Designing a minibinder against a Marinimicrobia DUF374 protein

The target was a DUF374 domain-containing protein from a Marinimicrobia bacterium.

Target sequence: MITKIKEFLIINITKLIFDVCCGTCKWTVFGEKNLDNAIKHKRGVLISGWHGRFLPISYYTAKYMKKNGLNFIAIAGRHRDAARITAILKTWGYNFIRGSSNKGAADVLNDMKKHFKDNQTICITSDGPKGPIQVAKPSSIKLAMKENVTILPITAIANNYWQINSWDKFIFPKPFSKMYVYIGDKIKYNAEKINNDYCSQLLSFEINKIQKINDKNIK

Starting binder: DLKERVEPAVAKAMMFVVYLESGDDPKEFKKFLKEFREMMEEDGNPTLKKLFEAFEKIMLKEIKKNQ

A model of the two together, with the target as the first chain:
């Protein structure tokens, strides 16, 4: 009973914090047509950004889902903290591929493949859960390339934010800030070069390219 | 100004959530306190810094009681 009350408070107060920080912002979105076009193409979509930008990115995509009557897929981690974030994002319209202690990386990739074949959109932070910062893990993008899925880089930044001195330099937008979201064009790639190093380097480059452009809006 | 009132309220709520998440584990809670202190120092707002310092003092006292 005490544990249930504590989890309820953590989830709901955290959700309120997210809604106040992100919901009071003025949002400017660049490149939303790239997401619109990817959804209409009906080949599945992979949206990828950096873990440190997770909060504004996930809040933006939740707004997009609500506006368009859509549900995107995210991947849940195994820790208690991930379960709390999963609960919040479910209230925003996300569905989840569950990473459990009994479900290894191959099973997660198989579930992703099923969702791509069902023309679903999957959102990931490719340098997570443990980094290193802004170095994309290759497996999800490699799968997306092999499945001929549209791959979109995304980033977001607020002009005022708190930043945690963590591995990912996680940002919390301050309330009443200006938020800038940038969705890049679909990633073009050489299908003959698909391997782990190529996929990791290409995705990291594409996310960092739009991040450099978008971050100029606050400087 | 509404911004000047809401930011401290959000910071208080964050501190409360950190306490709920890690209050049962003194090592983990001290780690979160350190990260939060670094965040407030980077922020530079003296009102938020004073708020955090008062919170930190109370919470470290509570950790000692429960050891």
């Amino acid at each position: 009973m005490i544990t249930k009350i504590k989890e309820f408070l953590i989830i709901n107060i955290t959700k309120l914090i997210f809604d106040v920080c992100c919901g009071t912002c003025k949002w400017t979105v660049f490149g939303e047509k790239n997401l619109d076009n990817a959804i209409k193409h009906k080949r599945g979509v992979l949206i990828s950004g950096w873990h440190g930008r997770f909060l504004p990115i996930s809040y933006y995509t939740a707004k997009y889902m609500k506006k368009n009557g859509l549900n995107f897929i995210a991947i849940a981690g195994r820790h208690r903290d991930a379960a709390r974030i999963t609960a919040i994002l479910k209230t925003w319209g996300y569905n989840f591929i569950r990473g459990s202690s009994n479900k290894g990386a191959a099973d997660v990739l198989n579930d992703m493949k099923k969702h791509f074949k069902d023309n679903q959109t999957i959102c990931i932070t490719s340098d997570g859960p443990k980094g290193p910062i802004q170095v994309a893990k290759p497996s999800s993008i490699k799968l997306a390339m092999k499945e001929n899925v549209t791959i979109l880089p995304i980033t977001a930044i607020a002009n005022n934010y708190w930043q945690i001195n963590s591995w990912d330099k996680f940002i919390f937008p301050k309330p009443f800030s200006k938020m800038y979201v940038y969705i890049g064009d679909k990633i073009k790639y050489n299908a003959e070069k698909i391997n782990n190093d190529y996929c990791s380097q290409l995705l990291s480059f594409e996310i960092n390219k739009i991040q450099k452009i978008n971050d100029k809006n606050i400087k | 100004d509404l911004k000047e009132r809401v930011e401290p309220a959000v910071a208080k709520a964050m501190m409360f959530v950190v306490y709920l998440e890690s209050g049962d584990d003194p090592k983990e809670f001290k780690k979160f306190l350190k990260e939060f202190r670094e965040m407030m120092e980077e922020d530079g707002n003296p009102t938020l810094k004073k708020l955090f310092e008062a919170f930190e003092k109370i919470m470290l006292k509570e950790i000692k009681k429960n050891q």

All structures and binding effects described here were predicted by computer, and none was measured.

The first mutant combined F16->L, M39->F and K65->A, and was predicted to be very harmful. Binder F16 had rested against target I13, and M39 against the target's W162, Q163 and I164, while K65 made no regular contact. The mutant could not be placed reliably on the target, and the starting binder remained the working design.

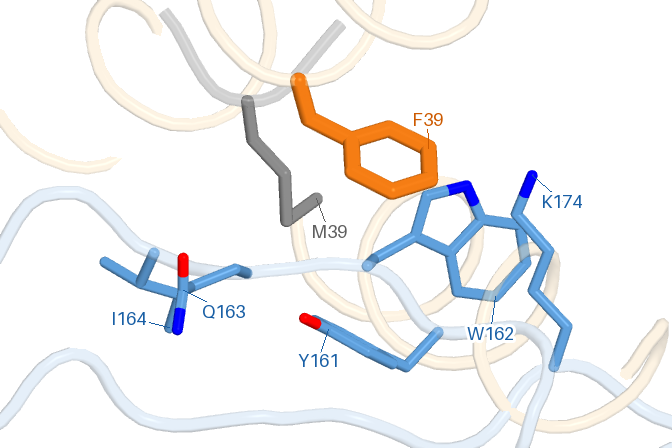
M39->F overlaid on the earlier pose near target W162, Q163 and I164, with the old side chain gray, the new one orange and target residues blue. Here and below, any dashes link polar atoms that lie close in one sampled model; the text goes by what most predictions agree on, which may be fewer bonds.

V17->L, in the binder's first helix, was predicted to be harmless. Valine had touched only target I13, and the longer leucine also reached I10, T14 and I17. Binder E7 gained a salt bridge to target K174, but binder L20 lost touch with target L9. Wider contact brought no net benefit, so valine stayed.

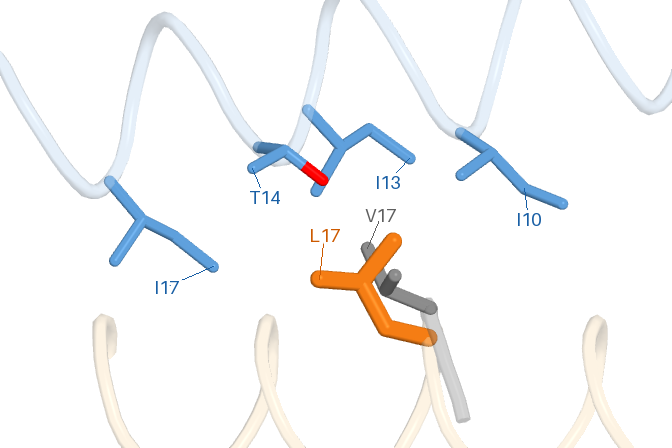
V17->L beside target I10, I13, T14 and I17.

On its own, M39->F was predicted to be very harmful, and again left the binder's position uncertain. The flexible methionine in the second helix may have fitted along target W162, Q163 and I164 in a way that a rigid ring could not. This mutation could have sufficed to explain the first mutant's result.

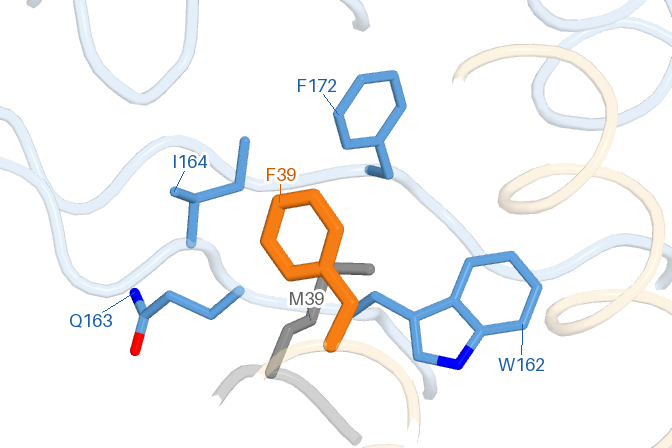
M39->F overlaid on the earlier pose, with target W162, Q163, I164 and F172.

Together, E28->K, F29->M and I58->A were predicted to be very helpful, and this mutant became the working design. None of these binder positions had touched the target consistently, and the new K28 lay near the like-charged target R84, so the contacts did not explain the gain. A change in the binder's own packing was one possibility.

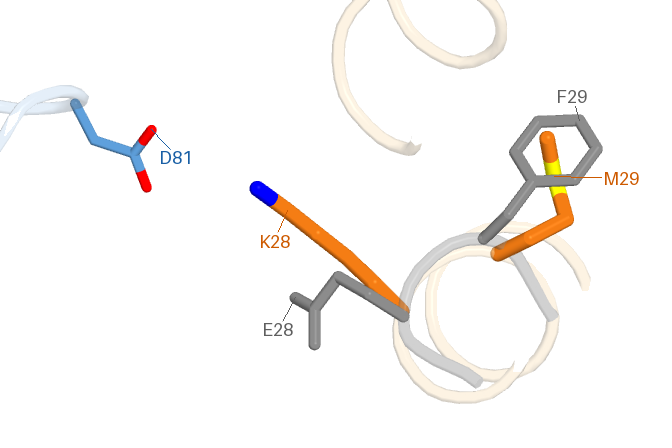
E28->K and F29->M, shown with target D81.

G23->F, in the loop after the binder's first helix, was predicted to be helpful and was carried forward. Both glycine and phenylalanine only grazed target K6, and binder L20 lost a backbone hydrogen bond to that lysine. The interface offered no clear reason for the improvement.

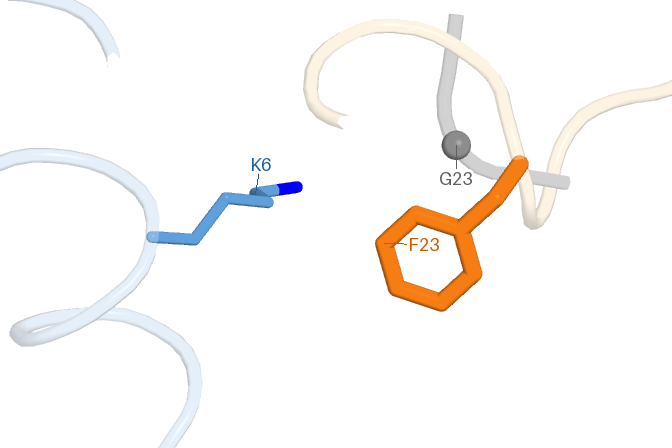
G23->F next to target K6.

The combination of V10->Y, M40->L and L48->Q was predicted to be very harmful. Binder V10 and L48 had both leaned on target W162, and M40 had brushed it. No dependable binding position emerged for the mutant. Added bulk at position 10 or polarity at 48 may have disturbed the nonpolar fit around that tryptophan.

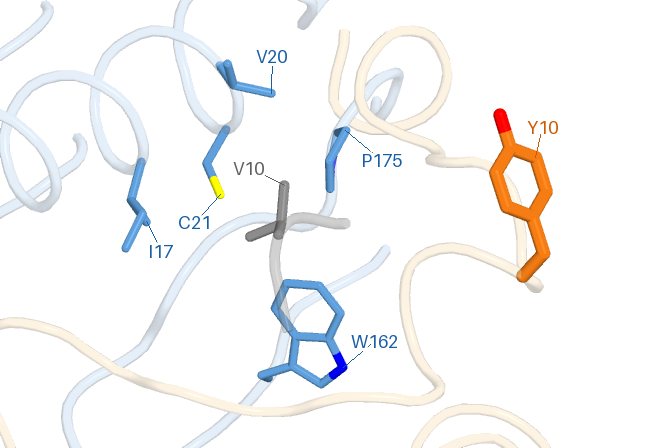
V10->Y overlaid on the earlier pose, among target I17, V20, C21, W162 and P175.

For L20->W, the predicted effect was very harmful. The binder's leucine had lain against target L9 and I10. Tryptophan kept I10 but traded L9 for K6, and neighboring binder E21 lost its contact with I10. The large ring probably sat less well against this aliphatic stretch of target helix.

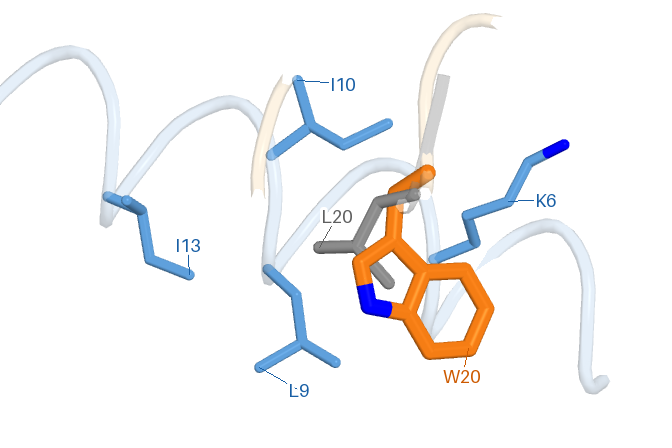
L20->W with target K6, L9, I10 and I13.

M39->F, now made in the updated working design, was predicted to be very harmful. Here methionine had touched target W162 and Q163, whereas phenylalanine met W162 and I164. The ring could be placed this time, but the result again suggested that a slender, flexible side chain suited the site better.

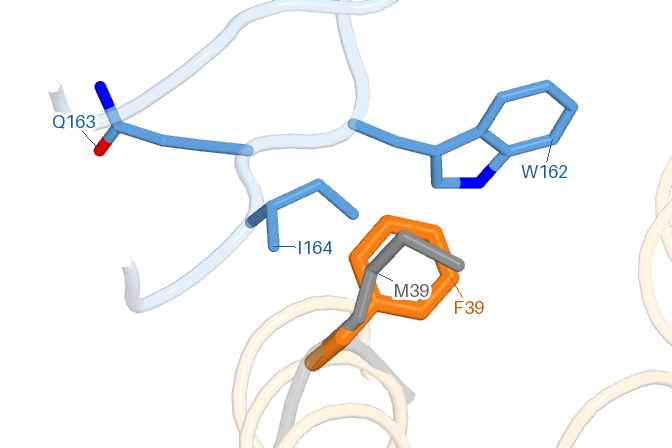
M39->F against target W162, Q163 and I164.

A mutant carrying L2->W, A13->M and E21->Y was predicted to be very harmful. Binder W2 kept the contact with target F176, and M13 extended from target I17 to I13 and L16. Y21 still touched target I10 and formed hydrogen bonds to D81 and R84, but gave up the glutamate's salt bridge to R84. Binder D24 gained a salt bridge to target K6. Losing the R84 charge pair may have outweighed these additions, though no mutation was tested separately.

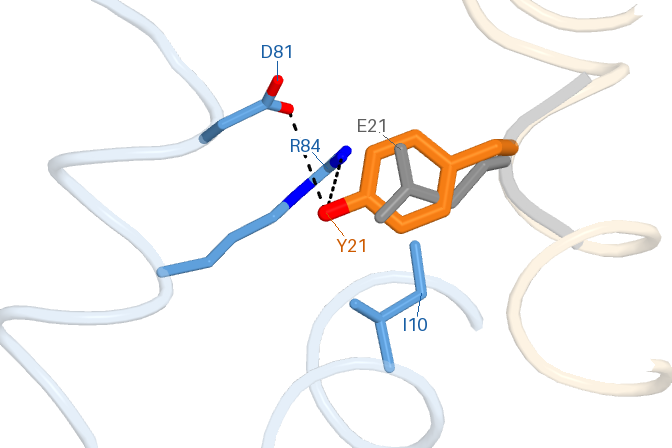
E21->Y beside target I10, D81 and R84.

V6->D, E7->R and E21->S were jointly predicted to be very harmful, leaving no trustworthy model of the complex. Binder V6 had nestled against target P175 and F176, a poor setting for a charged aspartate. E7 had lain along target W162 and P175, where arginine would bring positive charge near K174. Serine at 21 could not form the salt bridge to target R84. Any of these could have contributed.

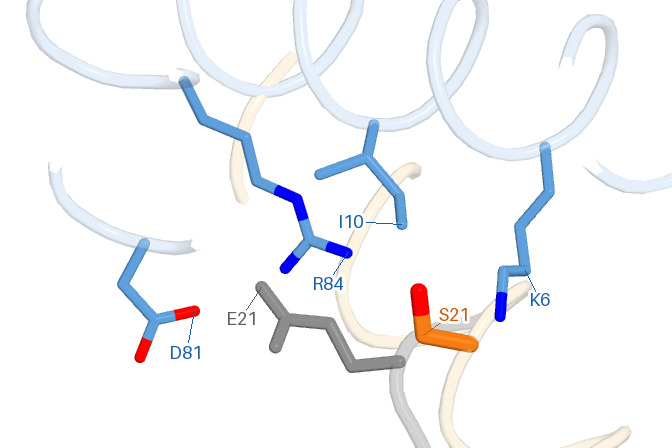
E21->S overlaid on the earlier pose, near target K6, I10, D81 and R84.

Near the binder's N-terminus, K3->R was predicted to be harmless. Lysine had only skimmed target F176, while arginine rested against it and formed a hydrogen bond to its backbone. The closer contact yielded no clear gain, and the working design kept lysine.

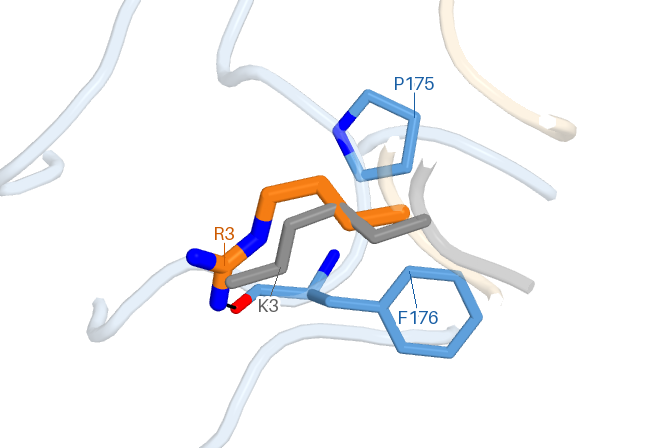
K3->R with target P175 and F176.

V10->F alone was predicted to be very harmful. The binder's valine had fitted against target W162, but with phenylalanine the binder had no well-defined placement. Taken with the earlier tyrosine mutant, this suggested too little room for an aromatic ring at position 10.

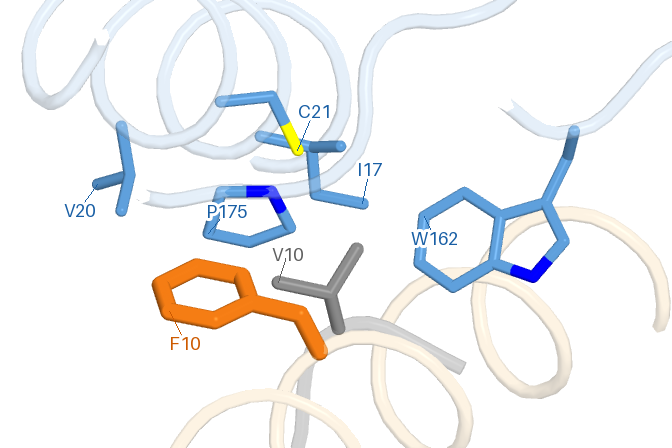
V10->F among target I17, V20, C21, W162 and P175.

The prediction for V6->R, F16->L and F23->D together was very harmful, and the arrangement of the complex was uncertain. These mutations put a charge where binder V6 had met target P175 and F176, shrank the side chain facing target I13, and removed the helpful F23 near target K6. Both charged replacements of V6 had now appeared in much poorer mutants, but always alongside other changes.

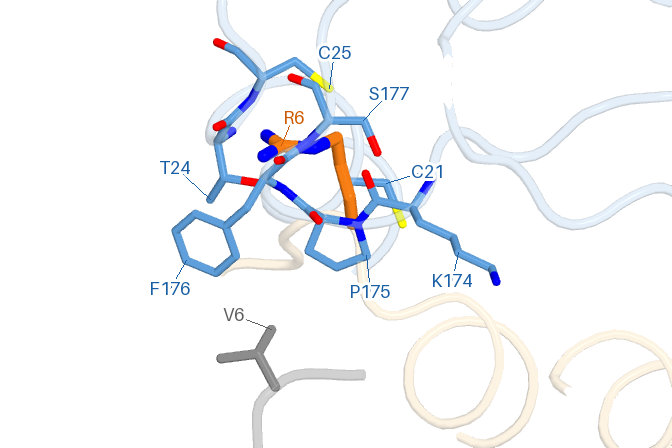
V6->R overlaid on the earlier pose, near target C21, K174, P175 and F176.

K3->L was predicted to be very harmful. Leucine made fuller contact with target F176 than lysine had, and binder E7 gained a salt bridge to target K174, so the contacts did not account for the loss. Since arginine was tolerated, this position may have preferred a long, positively charged side chain.

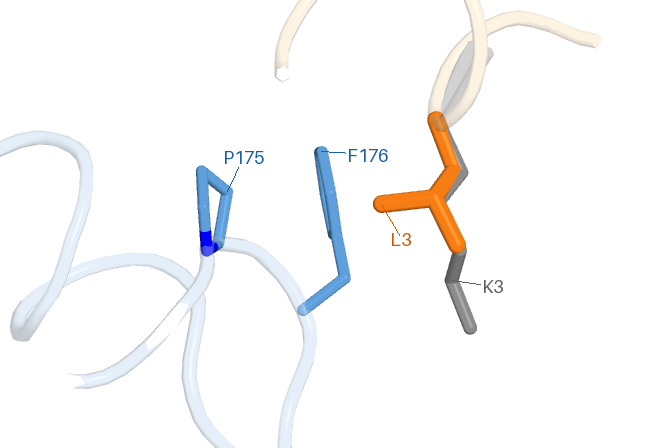
K3->L with target P175 and F176.

Combining A11->V, A13->W and E42->A was predicted to be helpful, and gave a new working design. Binder position 11, previously clear of the target, now reached W162. At position 13, alanine had touched only target I17, whereas tryptophan also covered L16 and V20. Position 42 made no consistent contact before or after. Burying more nonpolar surface was a plausible cause, though the credit could not be divided.

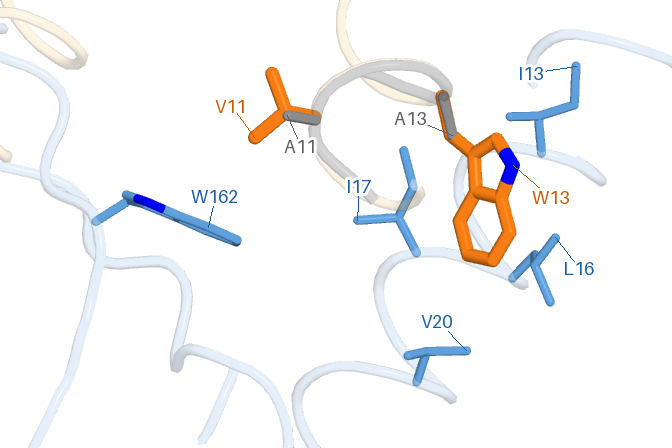
A13->W and A11->V with target I13, L16, I17, V20 and W162.

L2->V, E21->R and E38->R in combination were predicted to be very harmful. Binder V2 still touched target F176. R21 paired with target D81, relieving the glutamate's like-charge clash there, but now faced the positive R84. R38 lost the glutamate's hydrogen bond and contact with target N165. The binder also shifted, separating its E35 from target I164 and its M39 from Q163. The charge reversals may have unseated the second helix.

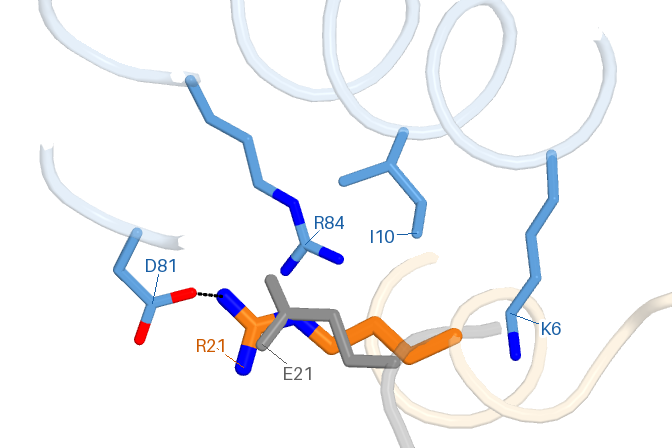
E21->R near target K6, I10, D81 and R84.

The best design therefore carried A11->V, A13->W, G23->F, E28->K, F29->M, E42->A and I58->A. It was predicted to be much better than the starting binder, with a confidently modelled interface.

Final binder: DLKERVEPAVVKWMMFVVYLESFDDPKKMKKFLKEFREMMEADGNPTLKKLFEAFEKAMLKEIKKNQ

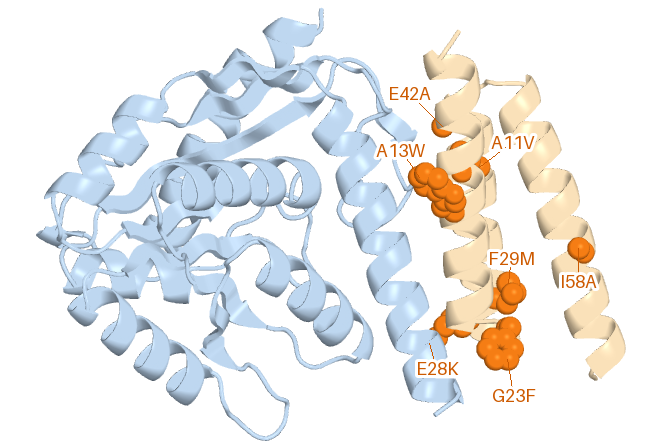
The final complex, with the target pale blue, the binder pale orange and the side chains changed from the start as orange spheres.

For this target, the predictions favored nonpolar side chains of carefully matched size on two surfaces. Along the target helix from L9 to V20, the binder used W13, M14, F16, V17 and L20. There was room for tryptophan at 13 and leucine at 17, but tryptophan fitted poorly at 20. Around target W162, the binder used V10, V11, M14, M39 and L48, with compact valine preferred at 10 and flexible methionine at 39. Binder L2 and V6 covered the target's P175 and F176 patch.

Acidic binder residues supplied the polar contacts: E21 with target R84, E38 with N165, and D43 with W162 and K174. The predictions also favored lysine or arginine at binder position 3, phenylalanine at 23, and the K28, M29 and A58 combination, for reasons the contacts did not reveal. They argued against aromatic rings at 10, 20 and 39 and leucine at 3. Less firmly, because these changes only came in groups, they argued against charge at 6 and against replacing E21 or E38. Extra contacts alone did not guarantee better predicted binding.